Antibody substitutions against a bacterial HTH domain

The starting design is an antibody Fv modelled against a bacterial protein containing a helix-turn-helix (HTH) domain. All structures and changes in binding described here come from computation, and none is measured in the lab.

Target: MKFGISSEQIIEQIQRNPAVTLDEIAAALSVTRRSIEKKIKELRDAGYIRREGSNKSGRWIVNDEV

Starting design: VH: DVQLQESGPGLVKPSQSLSLTCTVTGYSITSYGDYNWIRQFPGNKLEWMGYILDSGSTAYNPSLKSRISITRDTSKNQFFLQLNSVTTEDTATYYCAITIDDDEYWGQGTLVTVSA VL: DIVLTQSPTIMSVSPGEKVTLTCSASSSVDSDLLYWYQQKPGSSPKVWIYSASKLASGVPARFSGSGSGTSYSLTISSMEAEDAASYFCLQDEYAPQTFGGGTKLELK

Numbering is sequential along each chain, with no antibody scheme applied. Binder residues carry VH or VL, and unprefixed residues belong to the target.

The Fv sits over a loop, S30 to T32, and the basic helix that follows. CDR-L3 lies along the loop, making backbone hydrogen bonds to S30 and T32. VH D34 and VH D54 form salt bridges with R33, VH E104 and VL D92 with R34, and VH D102 and VL D32 with K38. VH Y32 hydrogen-bonds to E37, and VH S55 to D23 in a neighbouring helix.

Mutant 1. VL A95L is predicted to improve binding. Alanine in this CDR-L3 position touches V31 and makes a backbone hydrogen bond with S30. Leucine keeps the bond and spreads across S30, V31 and T32, so fuller coverage of the loop is the likely benefit. Nearby, VH D102 replaces VH E104 as a partner of R34. This mutant becomes the best design so far.

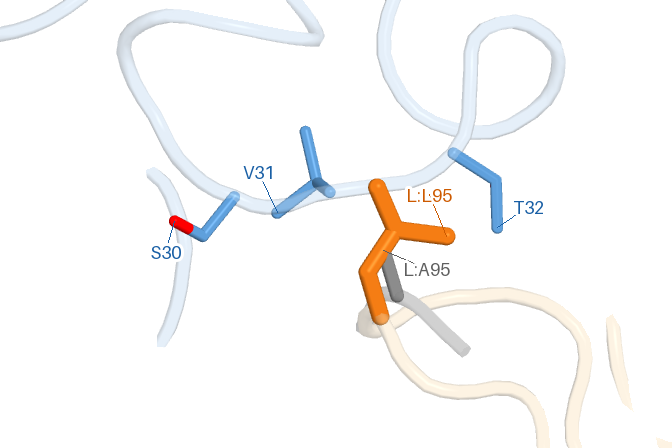
VL A95L is shown with the old side chain in gray, the new one in orange, and target residues S30, V31 and T32 in blue. These views use one predicted model apiece and draw its polar contacts as dashes; the text follows the consensus of the predictions, so the two can differ.

Mutant 2. VH D34G with VL D32G, VL L33F and VL Y35I leaves predicted affinity about the same. The glycines give up salt bridges to R33 and K38, and the isoleucine loses the tyrosine's hydrogen bond to R34. The phenylalanine extends the leucine's contact with R34 and S35 to K38. Either those polar contacts contribute little or the ring compensates for them. The set is not kept.

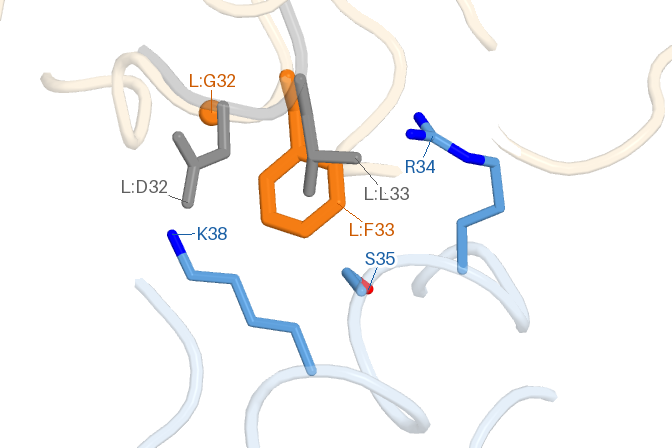
VL L33F and VL D32G are shown with R34, S35 and K38.

Mutant 3. With VL D30Q and VL Y94I, computed binding goes down. VL Q30 hydrogen-bonds to K39, dropping the aspartate's salt bridge to K38 and its unfavourable approach to E42. VL I94 only grazes the loop where the tyrosine rests against V31. Losing either the charge pair or the ring could explain the result, and neither substitution is retained.

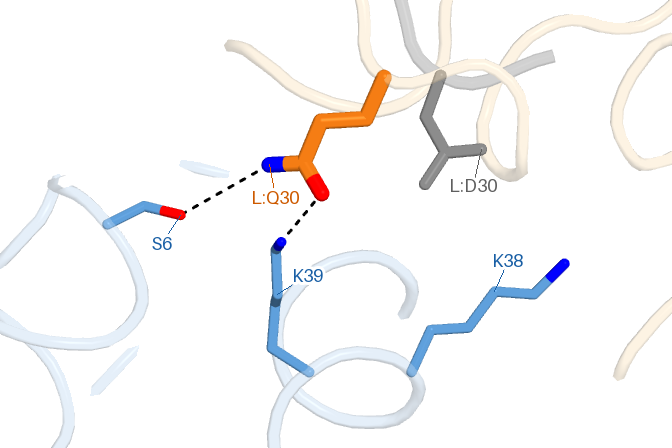
VL D30Q is shown with S6, K38 and K39.

Mutant 4. VH S55N plus VH D102L gives a large predicted loss. The serine hydrogen-bonds to D23 and the aspartate pairs with R34, a role leucine cannot fill. The mutant cannot be placed reliably on the target, so its new contacts are unknown. Mutant 1 remains the best design so far.

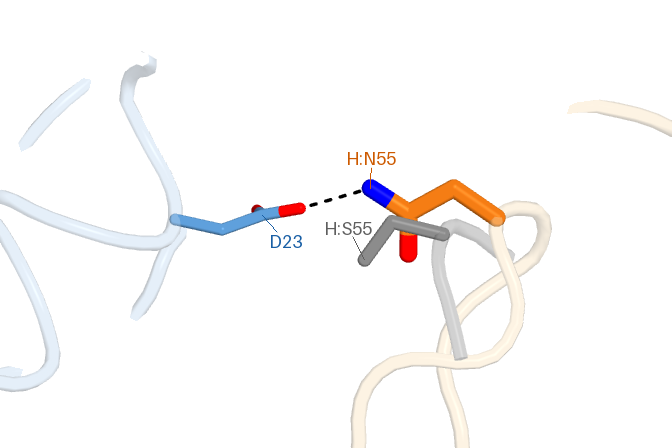
VH S55N is shown with D23.

Mutant 5. Predicted affinity is higher with VH Y32H, VH D54E, VH S55T and VL Y94F. Each preserves an interaction: VH H32 hydrogen-bonds to E37, VH E54 pairs with R33, VH T55 hydrogen-bonds to D23, and VL F94 lies against V31. The threonine, with its extra methyl group, also nestles against D23, and VH S57 now bonds to that residue too. A snugger fit there may help, although no single substitution can be credited. All four are carried forward.

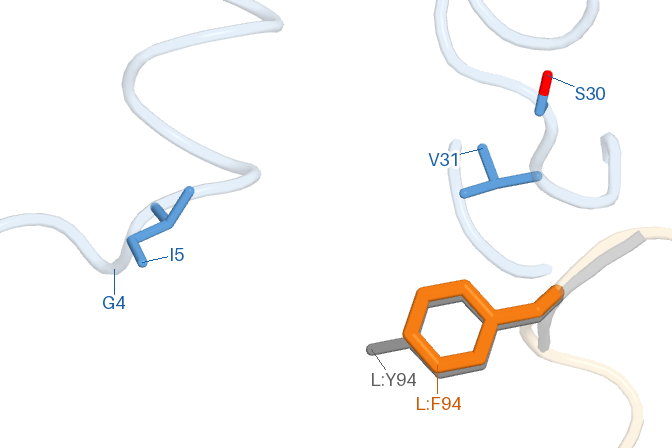
VL Y94F is shown with G4, I5, S30 and V31.

Mutant 6. The pair VL L33W and VL D92G is predicted to be beneficial. In this background the leucine touches only S35, whereas tryptophan spans R34, S35 and K38. A broad ring suits the long hydrocarbon stems of arginine and lysine. The glycine keeps the backbone hydrogen bond to T32 but surrenders a salt bridge to R34, and VL D30 loses its bridge to K38. Close fit may matter more here than added charge pairs. This is now the best design so far.

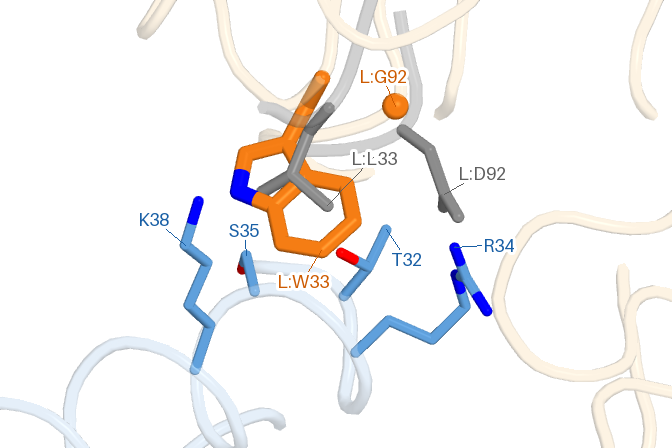
VL L33W and VL D92G are shown with T32, R34, S35 and K38.

Mutant 7. VL D32A is predicted to be neutral. Alanine still touches K38, but loses both the salt bridge to it and the like-charge approach to E42. The attraction and repulsion may roughly cancel, or both may be weak. The aspartate stays.

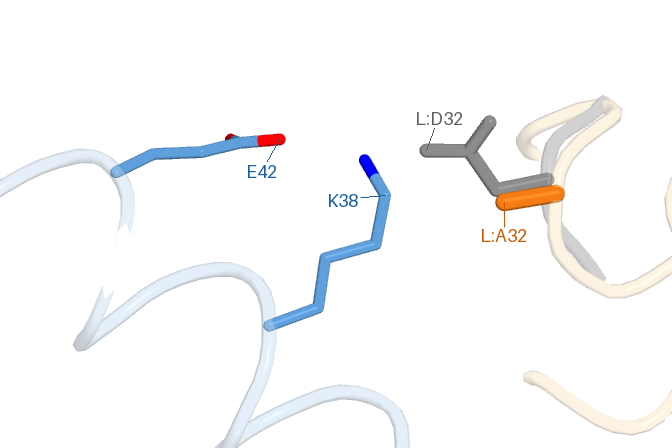
VL D32A is shown with K38 and E42.

Mutant 8. Combining VH L53T with VL G92S, VL F94W and VL L95P is predicted to impair binding severely. No dependable arrangement of the complex emerges. The original residues contact R33 and the S30 to T32 loop, and proline lacks the backbone NH that could donate a hydrogen bond to S30. Disruption of CDR-L3 is plausible but cannot be separated from the VH change. All four are discarded.

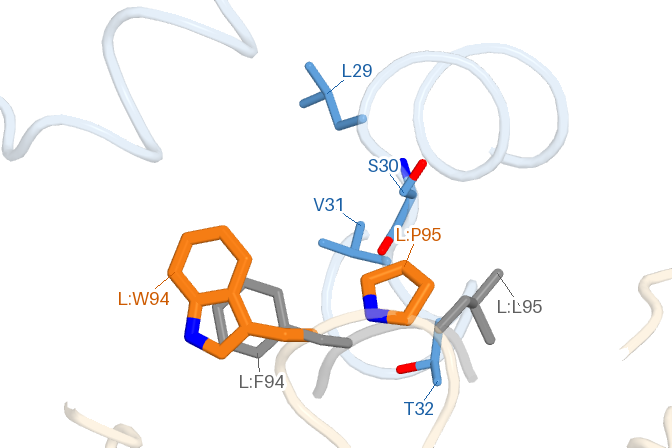
VL F94W and VL L95P are shown with L29, S30, V31 and T32, with the mutant laid onto the earlier design's pose.

Mutant 9. With VH D34F and VH T55V, predicted affinity is far lower. The binding mode becomes too uncertain to read contacts from. Phenylalanine puts a bulky, uncharged ring where aspartate pairs with R33, while valine resembles threonine in shape but has no hydroxyl for D23. Either could be responsible, and the pair is dropped.

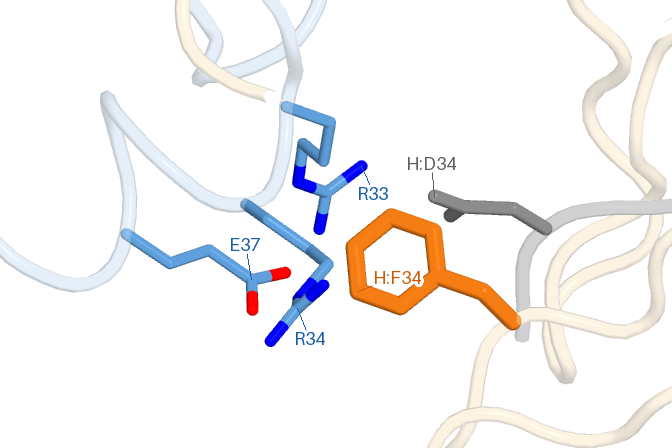
VH D34F is shown with R33, R34 and E37.

Mutant 10. VH L53F with VH T55A brings a predicted loss. The phenylalanine keeps the leucine's contact with R33 and reaches D23. The alanine, however, loses hold of D23, and VH S57 fits less closely against it. An aromatic contact seems a poor replacement for a hydroxyl beside this carboxylate. Mutant 6 remains the best design so far.

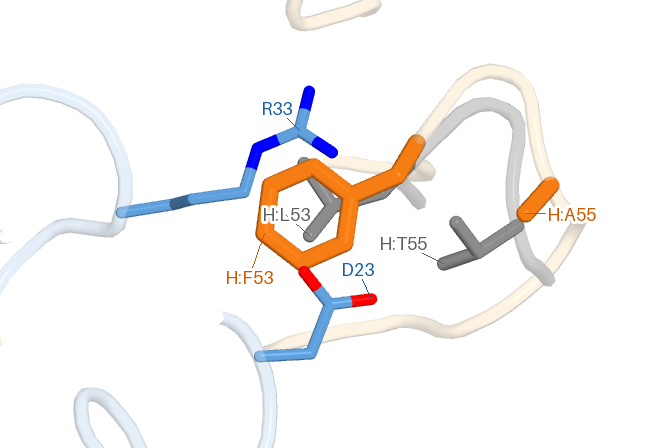
VH L53F and VH T55A are shown with D23 and R33.

Mutant 11. Computed binding is essentially unchanged by VH S57T. Both side chains sit against D23 and hydrogen-bond to it, so the added methyl group appears to be tolerated without helping. Serine is retained.

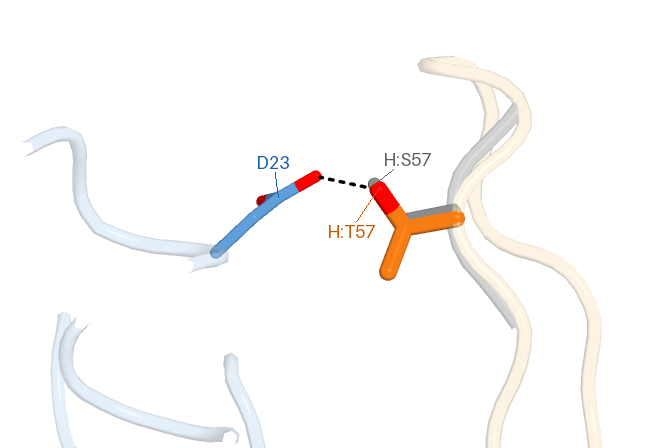
VH S57T is shown with D23.

Mutant 12. VH G33V, VH Y51H, VL D32L and VL Y35H together are predicted to be strongly deleterious. VH H51 loses the tyrosine's hydrogen bond to the R33 backbone, VL H35 loses the bond to R34, and VH V33 makes no lasting contact. VL L32 touches K38 without a salt bridge, and VH E54 no longer pairs with R33. Mutants 2 and 7 tolerate the loss of those VL bonds, which points tentatively to the VH changes around R33. None is kept.

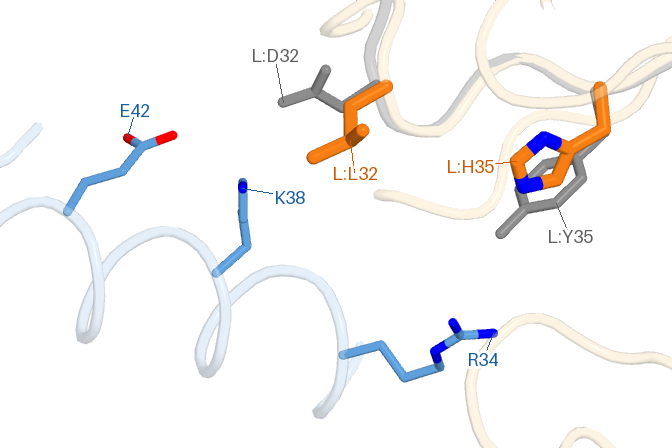
VL D32L and VL Y35H are shown with R34, K38 and E42.

Mutant 13. VL E93T makes no appreciable difference to predicted affinity. Threonine preserves the backbone-to-backbone hydrogen bond with T32, loses the bond to S35 and gains contact with I5. The T32 bond needs no particular side chain, which may explain the tolerance. Glutamate stays in place.

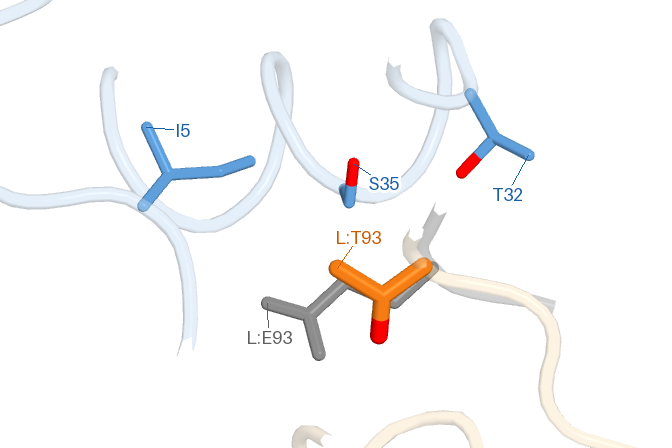
VL E93T is shown with I5, T32 and S35.

Mutant 14. For VH Y51D with VL E93L, computed binding goes down sharply. The leucine keeps the T32 bond and adds contacts with G4, I5 and V31, but the short aspartate loses the tyrosine's bond to the R33 backbone. VH D34 releases R33, VH H32 releases R33 and E37, and VH E54 picks up R34. As in mutant 12, replacing VH Y51 accompanies a disturbed R33 site, the likelier source of the loss. The pair is not adopted.

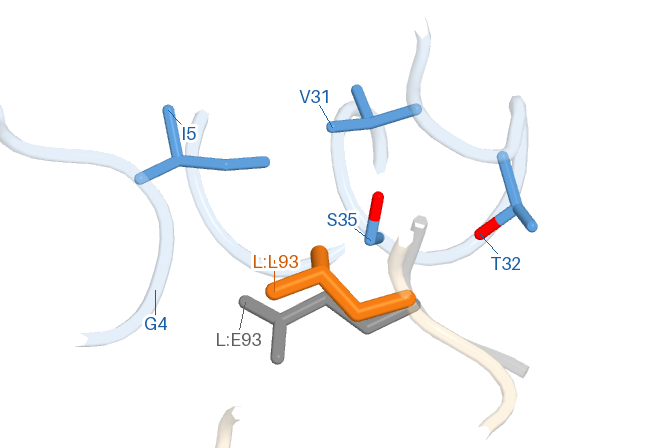
VL E93L is shown with G4, I5, V31, T32 and S35.

Mutant 15. VH D34E with VL W33L is predicted to be roughly neutral. The longer acid switches its salt bridge from R33 to R34 and bonds to the R34 backbone. Leucine here reaches R34, S35 and K38 just as tryptophan does, and VH D102 gains a bridge to K38. Tryptophan therefore seems dispensable in this combination, so mutant 6's gain cannot simply be assigned to it. The best design so far is unchanged.

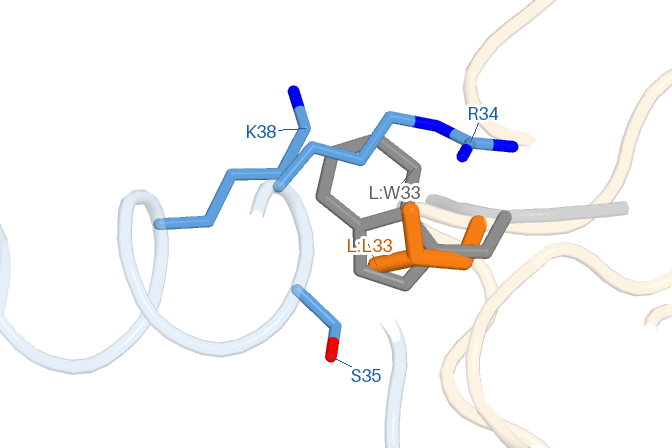
VL W33L is shown with R34, S35 and K38.

Mutant 16. Predicted affinity is much lower with VH E54H and VL E93D. The aspartate keeps the backbone bond with T32 and still hydrogen-bonds to S35. The histidine touches R33 but lacks the glutamate's negative charge, and the bridge from VH D34 also disappears. Leaving R33 without an acidic partner is the more likely cause, and neither substitution is kept.

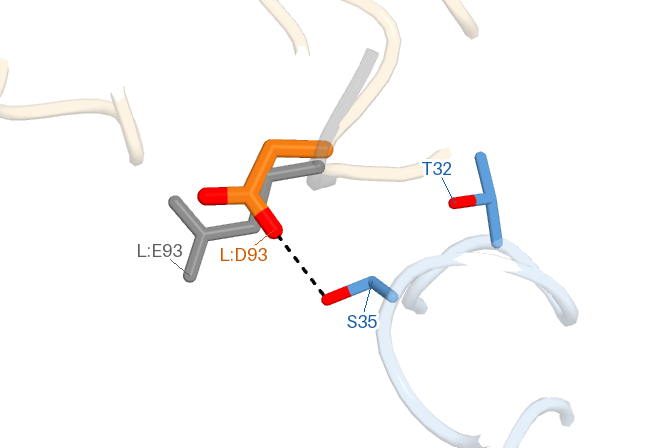
VL E93D is shown with T32 and S35.

The best design overall is mutant 6, which carries VH Y32H, VH D54E, VH S55T, VL L33W, VL D92G, VL Y94F and VL A95L. Its predicted binding is far better than that of the start, and its modelled interface is moderately confident.

Final design: VH: DVQLQESGPGLVKPSQSLSLTCTVTGYSITSHGDYNWIRQFPGNKLEWMGYILETGSTAYNPSLKSRISITRDTSKNQFFLQLNSVTTEDTATYYCAITIDDDEYWGQGTLVTVSA VL: DIVLTQSPTIMSVSPGEKVTLTCSASSSVDSDWLYWYQQKPGSSPKVWIYSASKLASGVPARFSGSGSGTSYSLTISSMEAEDAASYFCLQGEFLPQTFGGGTKLELK

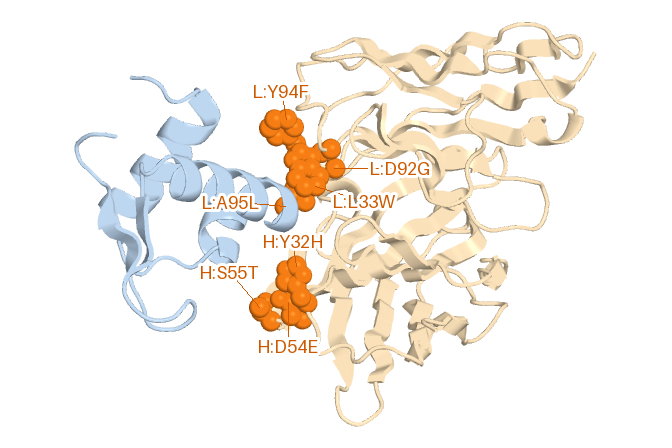
The final complex is shown with the target in pale blue, the binder in pale orange, and side chains that differ from the start as orange spheres.

Against this target, the predictions favor close coverage of the S30 to T32 loop, with CDR-L3 backbone hydrogen bonds intact. Leucine at VL 95 is the only gain traced to a single substitution. It is accompanied by phenylalanine at VL 94 against V31 and glycine at VL 92. Along R34, S35 and K38, a sizeable hydrophobic residue at VL 33 fits, whereas the charges at VL 32 and VL 93 appear optional.

On the VH side, the predictions favor surrounding R33 with an acid at VH 54, tyrosine at VH 51 and leucine at VH 53, supported by an acid at VH 34. D23 is best met by small hydroxyl side chains at VH 55 and VH 57, and E37 by a hydrogen-bonding residue at VH 32. The changes to avoid are removing the VH 55 hydroxyl, replacing VH Y51, stripping R33 of its acidic partners, and putting proline at VL 95. Each of these appears only alongside other substitutions, so these cautions remain inferences.